User: What is the target?

Model: A thioredoxin family protein from Gammaproteobacteria, possibly just one domain of it. The site spans several loops and adjoining helices, with aromatic, charged and backbone groups exposed.

User: Here are the sequences.

Target: MKIWIATVFILLSNTTFANVIKWNEDKINWWSYEKGLQIAEQEKKPILLVFYANWCGASKRYGKVFYDQEVVDLSKKFIMIKVNVNEEEELSLEYGVRYIPMTLFLDSQSNIQTDMRSSSSEHPFNLNEENPKELLRLMKKVQYKLNEIPSKPKVILMND

Starting minibinder: MSEPRRKVKELLERYRRMSPSQKEAYLKRMGLGPPNLDIDPEEESDEELEEFYRFFEEARRRQ

Predicted starting complex, target first:
């Protein structure tokens, strides 16, 4: 009887965590896509948008990059959004997601910042999944581009 | 062995047998990179293997 109880504990523990990537959810506030867009507009924050799949080894490694303390600290200046491509197939198609993990930066009005690219990948939005340096460089570059530019009043004199 | 696991293993084995230039051409045609084939068919559930195969087929169809 006691031996079987120990075996059950081990099996249950293993099945609980085997196939779900952890994105440091205790330290980083991850938003769903729709709510994240709304919050980013309200708070006037840029967005870090990640497309991934739990079966993907590269996505599993990339999730660990978000445990870097500097990434955690910078994440507070962003609205962090993650999208599982298998759960959000239509959304992934709209963004033309073909390779994962994929990281896009958006401004607070959801405009894609296509100049925020990997310097070392043939796939420009597939960032280094083994260390935080490239992600940190782009996060800082986004901050410089979007936070150092003075808020320009839009002259709303025309219908759009 | 389940059908999705067999399909994924066959795909990965076919890819593994390609020459380096064949692999490069194959991935380029699909719009994919090596990370997109980074799956361990022995570790993943049948549901996840089906999700992988569906993602792969979607990428292939979008050419």
């Amino acid at each position: 009887m006691k031996i079987w109880i120990a075996t059950v504990f081990i099996l249950l523990s293993n099945t609980t965590f085997a196939n779900v990537i952890k994105w440091n959810e205790d330290k980083i506030n991850w938003w769903s896509y729709e709510k994240g867009l709304q919050i980013a507009e309200q708070e006037k924050k840029p967005i870090l948008l990640v497309f991934y799949a739990n079966w993907c080894g590269a996505s599993k490694r990339y999730g660990k990059v978000f445990y870097d303390q500097e990434v955690v600290d910078l994440s507070k200046k962003f609205i962090m959004i993650k999208v599982n491509v298998n759960e959000e197939e239509e959304l992934s198609l709209e963004y033309g997601v073909r390779y994962i993990p994929m990281t896009l930066f958006l401004d607070s009005q959801s405009n894609i910042q296509t100049d925020m690219r990997s310097s070392s990948s043939e796939h420009p939005f597939n960032l280094n999944e083994e260390n935080p340096k490239e992600l940190l460089r782009l996060m800082k570059k986004v901050q410089y581009k979007l936070n150092e530019i003075p808020s320009k009043p839009k002259v709303i004199l025309m219908n759009d | 062995m389940s059908e999705p696991r067999r399909k994924v293993k066959e795909l990965l084995e076919r890819y593994r047998r390609m020459s380096p230039s064949q692999k490069e051409a194959y991935l380029k045609r699909m719009g994919l990179g090596p990370p997109n084939l980074d799956i361990d068919p022995e570790e993943e559930s049948d549901e996840e293997l089906e999700e992988f195969y569906r993602f792969f087929e979607e990428a292939r169809r979008r050419q």

How are replacements in the binder judged?

Model: Each variant is compared with the working design, the best so far. All structures and outcomes are computed, not measured.

User: How does N36D affect recognition of the target?

Model: Predicted recognition improves greatly, making this the working design. In the binder's loop, N36 rests against target Y99 and hydrogen-bonds to the I100 backbone. D36 keeps both, adds a bond to the Y99 backbone and touches R98, whose backbone now also bonds to binder G31. A carboxylate probably suits backbone NH groups beside a positive arginine.

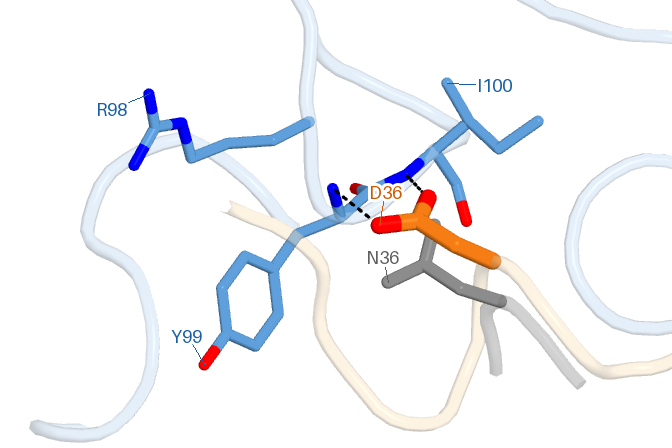
N36D beside target R98, Y99 and I100, with the old side chain gray, the new orange and the target blue. The close-ups each come from a single predicted structure, whose polar contacts are dashed; the text follows the consensus of the predictions, so the two can differ.

User: Should I expect D38L+E48L to leave binding intact or change it?

Model: Change it, much for the worse, in a prediction that cannot place the binder reliably. Loop residue D38 holds target G57, A58 and R61 through hydrogen bonds and a salt bridge, while helical E48 touches target N19. Leucine lacks their polarity, but either replacement could be responsible.

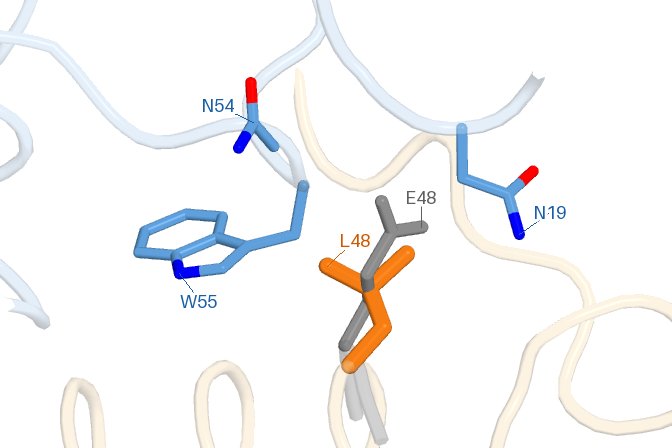
E48L near target N19, N54 and W55.

User: Does P35F favour binding or disfavour it?

Model: It strongly disfavours predicted binding. The loop proline lies against target Y99, whereas phenylalanine meets A58, N126 and E129. Binder D36 loses its bond to Y99, suggesting that the bulky ring displaces the loop.

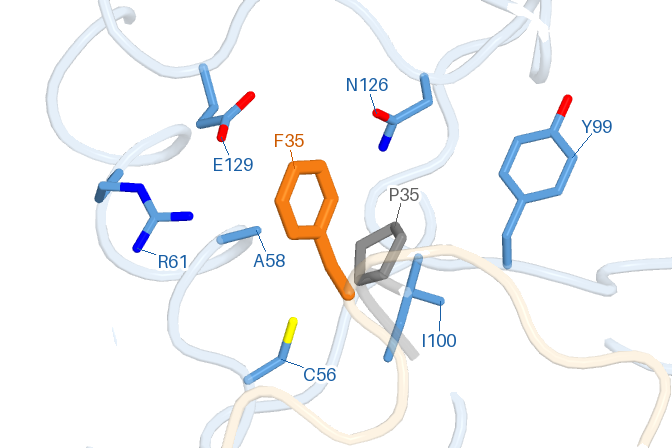
P35F among target A58, Y99, N126 and E129.

User: What does L32I+E58K do to recognition?

Model: Modelled recognition suffers badly. Loop position 32 only grazes the target either way. Helical K58 turns a likely repulsion with target E89 into a salt bridge, but gives up contact with L93, and binder P35 and D36 lose some packing. The blame cannot be divided.

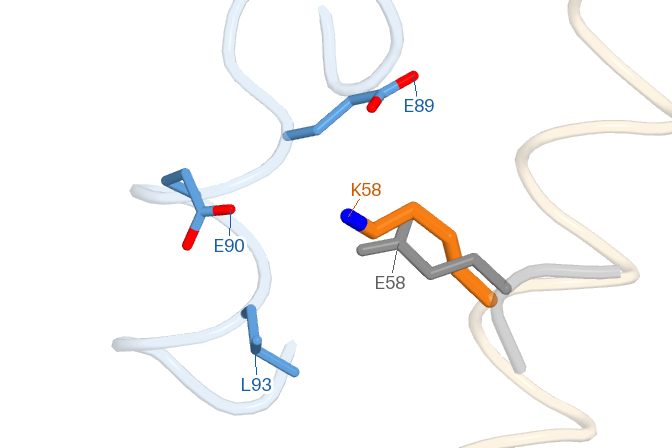
E58K near target E89 and L93.

User: Would F55A change binding?

Model: Yes, predicted binding is far worse, with no dependable arrangement. F55, in the binder's third helix, sits against target W55 and V85. Alanine is probably too small to cover that hydrophobic patch.

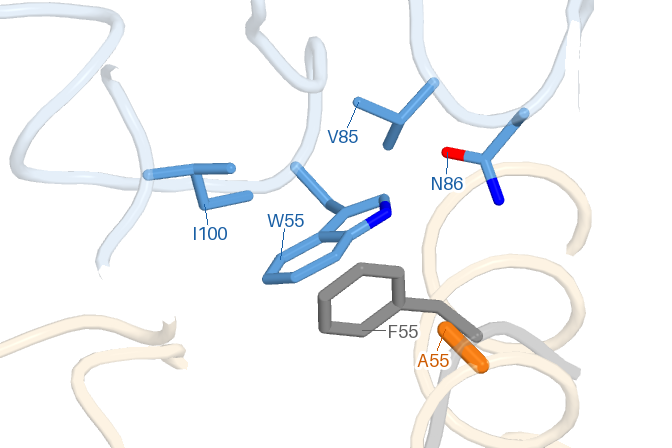
F55A, laid onto the earlier pose, near target W55 and V85.

User: Is L32P favourable or unfavourable?

Model: Very unfavourable in the model, which leaves the complex uncertain. L32 only brushes target Y99, so lost contact explains little. Proline may restrict the loop's shape.

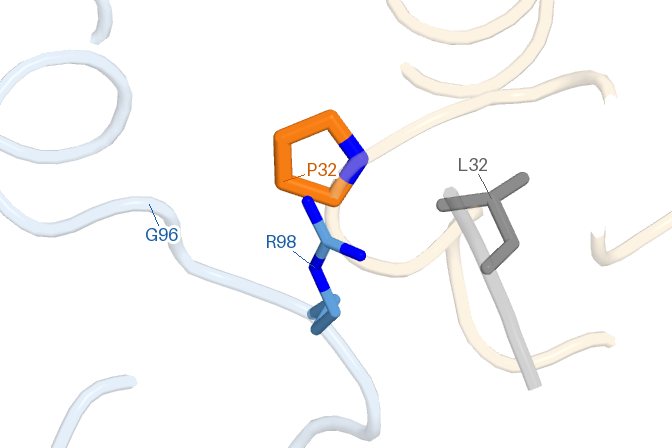
L32P, laid onto the earlier pose, near target G96 and R98.

User: How is recognition with L32M+F52Y?

Model: Predicted recognition drops sharply, and no clear binding mode emerges. L32 has little target contact, while helical F52 leans on target W55. The added hydroxyl might fit poorly there, but methionine could equally be the cause.

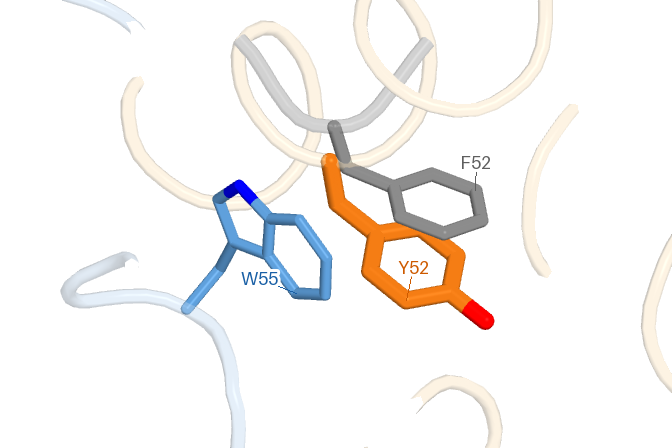
F52Y beside target W55.

User: Should I expect P35S+E48H to alter binding?

Model: Yes, for the better in the prediction, and both enter the working design. S35 exchanges proline's packing on target Y99 for a hydrogen bond to the I100 backbone. H48 keeps glutamate's contact with target N19 and also reaches N54 and W55. Target R98 gains binder L32 but loses G31 and D36. Either replacement may supply the benefit.

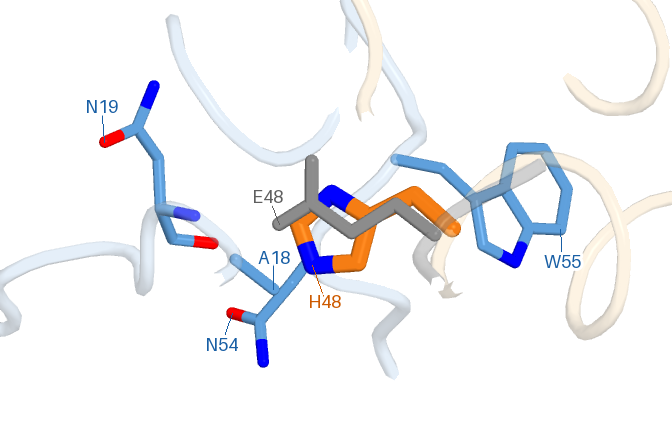
E48H beside target N19, N54 and W55.

User: Does E47L+A59P help or hinder binding?

Model: It greatly hinders modelled binding, leaving the binder's position unresolved. Both sit in the third helix, where E47 has no lasting target contact and A59 touches target R98. Proline may disrupt the helix, though its effect is not isolated.

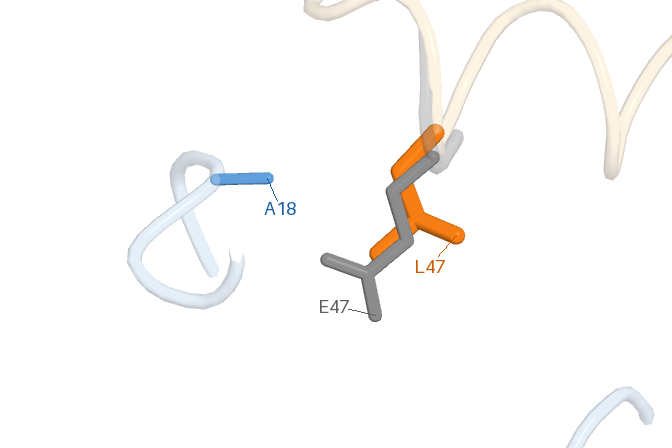
E47L near target A18.

User: What about recognition with E47L alone?

Model: Predicted recognition suffers badly, again without a reliable complex. The leucine is therefore damaging even without the proline. The contacts do not explain why.

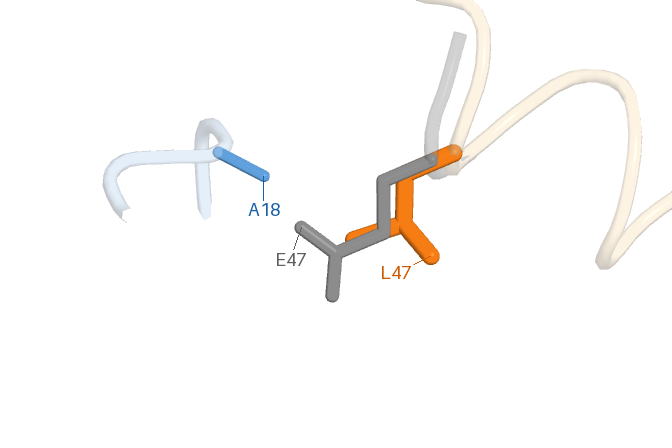
E47L on its own, near target A18.

User: Does E47Y+R54E leave binding intact?

Model: No, computed binding is much worse and the placement uncertain. Helical R54 forms a salt bridge with target E89, which glutamate would probably repel. However, this variant also removes E47, already a sensitive position.

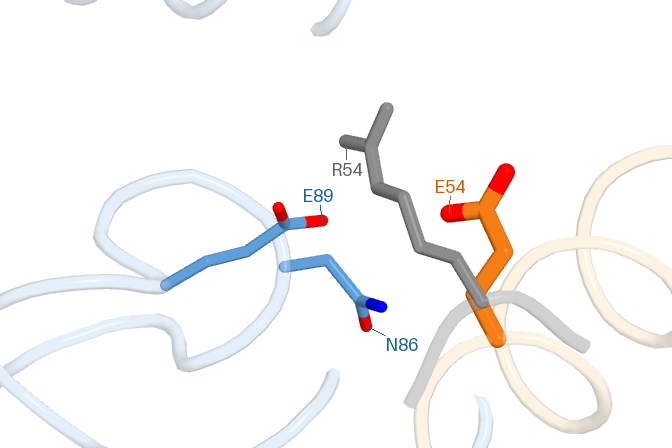
R54E near target N86 and E89.

User: Does L32K+E44D favour binding?

Model: It heavily disfavours it in the model. K32 keeps leucine's contact with target R98 and adds a bond to its backbone. Loop residue E44 lies against target W55 and pairs with K60, whereas D44 loses the salt bridge and scarcely reaches W55. Shorter reach may matter, as may placing lysine beside arginine.

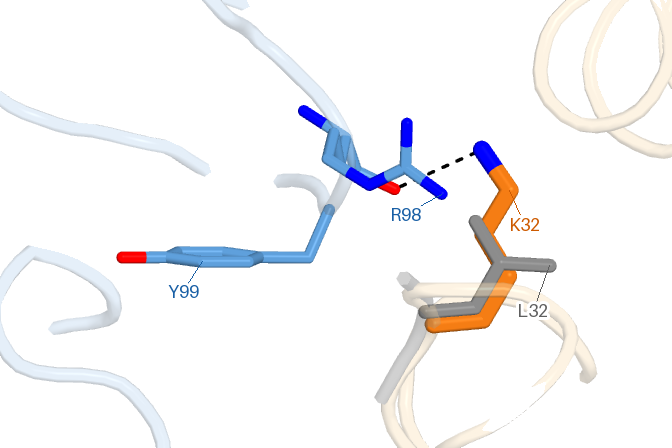
L32K near target R98 and Y99.

User: Can you explain the effect of H48F on recognition?

Model: Predicted recognition falls steeply, with no convincing arrangement. H48 nestles against target N19, N54 and W55. Phenylalanine keeps a ring but cannot hydrogen-bond, so these partly polar surroundings seem to need more than aromatic bulk.

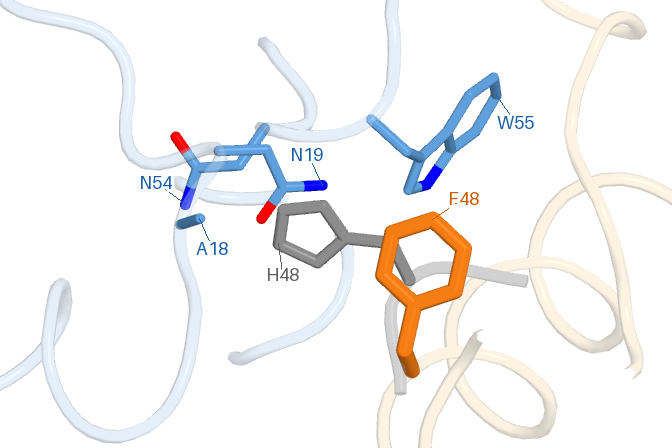
H48F beside target N19, N54 and W55.

User: Should I expect a change from E44Y+H48E?

Model: Yes, a large predicted loss, and the binder finds no clear position. Tyrosine cannot form E44's salt bridge with target K60, and restoring glutamate at 48 removes the ring that reaches target N54 and W55. Both could contribute.

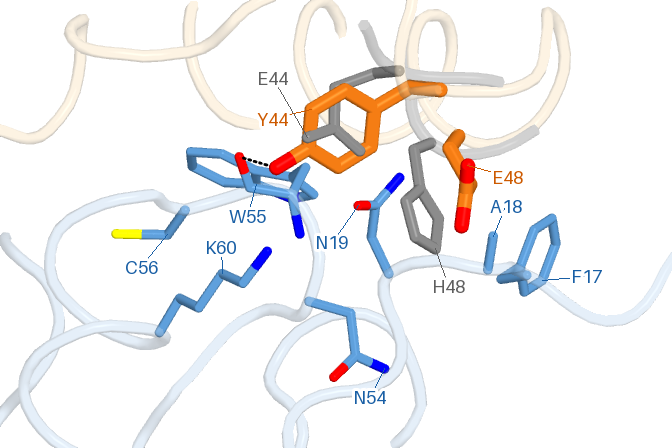
E44Y+H48E near target N19, N54, W55 and K60.

User: Is S35G good or bad for binding?

Model: Very bad, by prediction. Serine's bond to the target's I100 backbone disappears, and glycine only skims W55, C56, A58 and I100. Smallness alone seems insufficient, and glycine may also loosen the loop.

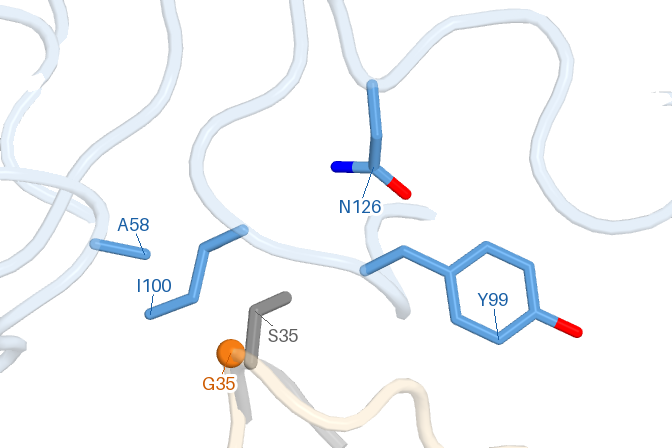
S35G near target A58 and I100.

User: How does S35K+E44K affect recognition?

Model: Modelled recognition suffers greatly. K35 touches target A58 and forms a salt bridge with E129, but forfeits the I100 bond. K44 still touches target W55 but cannot pair with K60. The new bridge apparently fails to offset these losses.

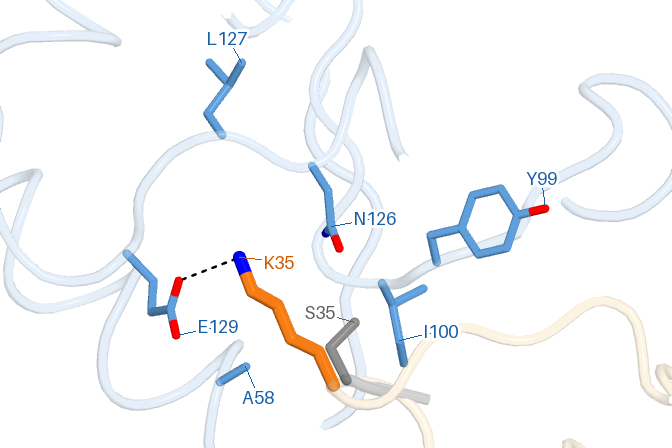
S35K near target A58, I100 and E129.

User: Would E44P preserve binding?

Model: No, predicted binding is far worse. Proline holds neither target W55 nor K60, the binder shifts, and S35 loses its bond to target I100. E44 seems to help position the whole loop.

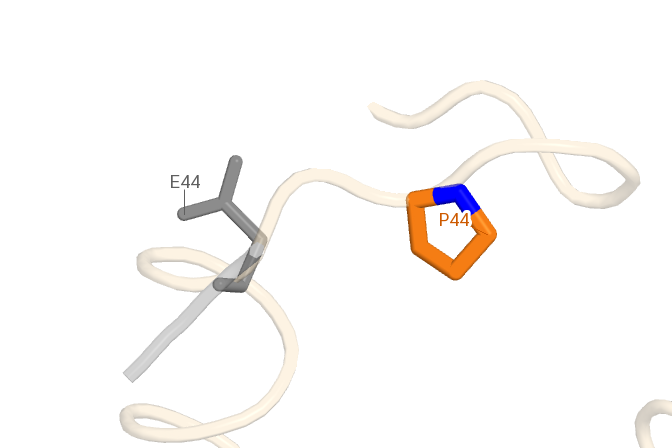
E44P, with the old binder laid onto the new pose and no target residue close enough to draw.

User: Does F55Y favour binding or disfavour it?

Model: It favours predicted binding and joins the working design. Tyrosine keeps the ring's contacts with target W55 and V85 and also reaches I100, although binder L32 leaves target R98. The longer side chain probably fills this patch better.

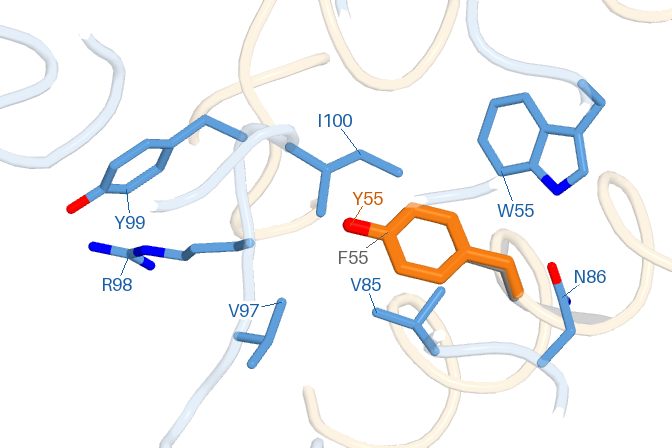
F55Y among target W55, V85 and I100.

User: What happens to recognition with D36I+F52A?

Model: Predicted recognition suffers badly. I36 lies against target W55 and I100 but loses aspartate's bonds to the Y99 and I100 backbone. A52 still touches W55 without a ring, while binder H48 withdraws from target N54 and W55. Either replacement could drive the loss.

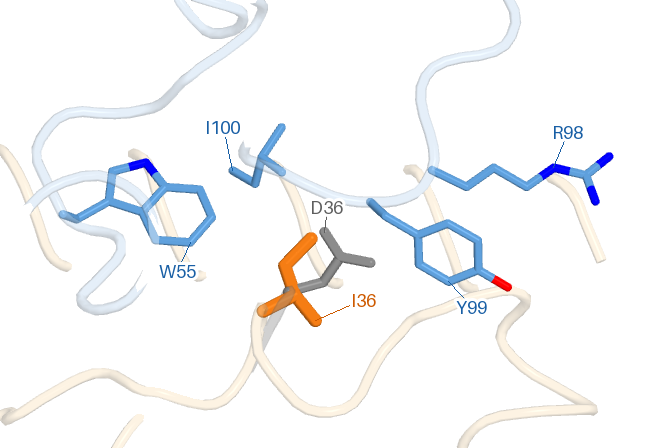
D36I near target W55, Y99 and I100.

User: Which design is best overall?

Model: The one carrying P35S+N36D+E48H+F55Y, whose predicted binding is far better than the start's, with a confidently modelled interface.

Final sequence: MSEPRRKVKELLERYRRMSPSQKEAYLKRMGLGPSDLDIDPEEESDEHLEEFYRYFEEARRRQ

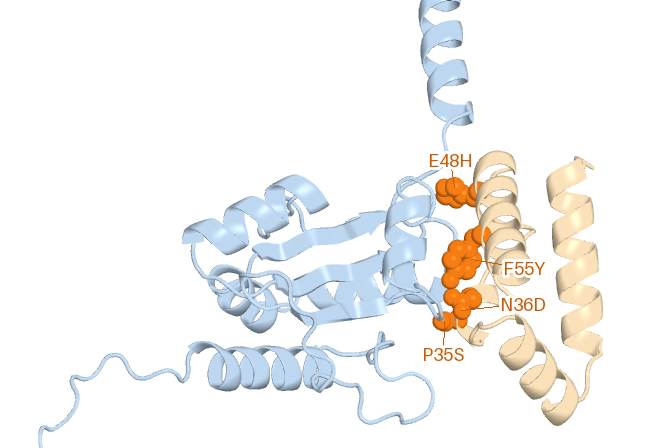
The final complex, with the target pale blue, the binder pale orange and side chains differing from the start as orange spheres.

User: What does this target want from a binder?

Model: The predictions favour small polar side chains against the target's Y99 and I100 backbone, namely serine at binder position 35 and aspartate at 36. Target W55 is best surrounded by binder I39, E44, F52, a polar histidine ring at 48 and a large aromatic at 55, preferably tyrosine. They also favour keeping binder D38, E44 and R54 opposite target R61, K60 and E89, though D38 and R54 are only replaced in pairs.

They disfavour bulk or glycine at binder position 35, phenylalanine at 48, alanine at 55 and proline at 32 or 44. Binder L32 and E47 look best left alone despite their sparse contacts.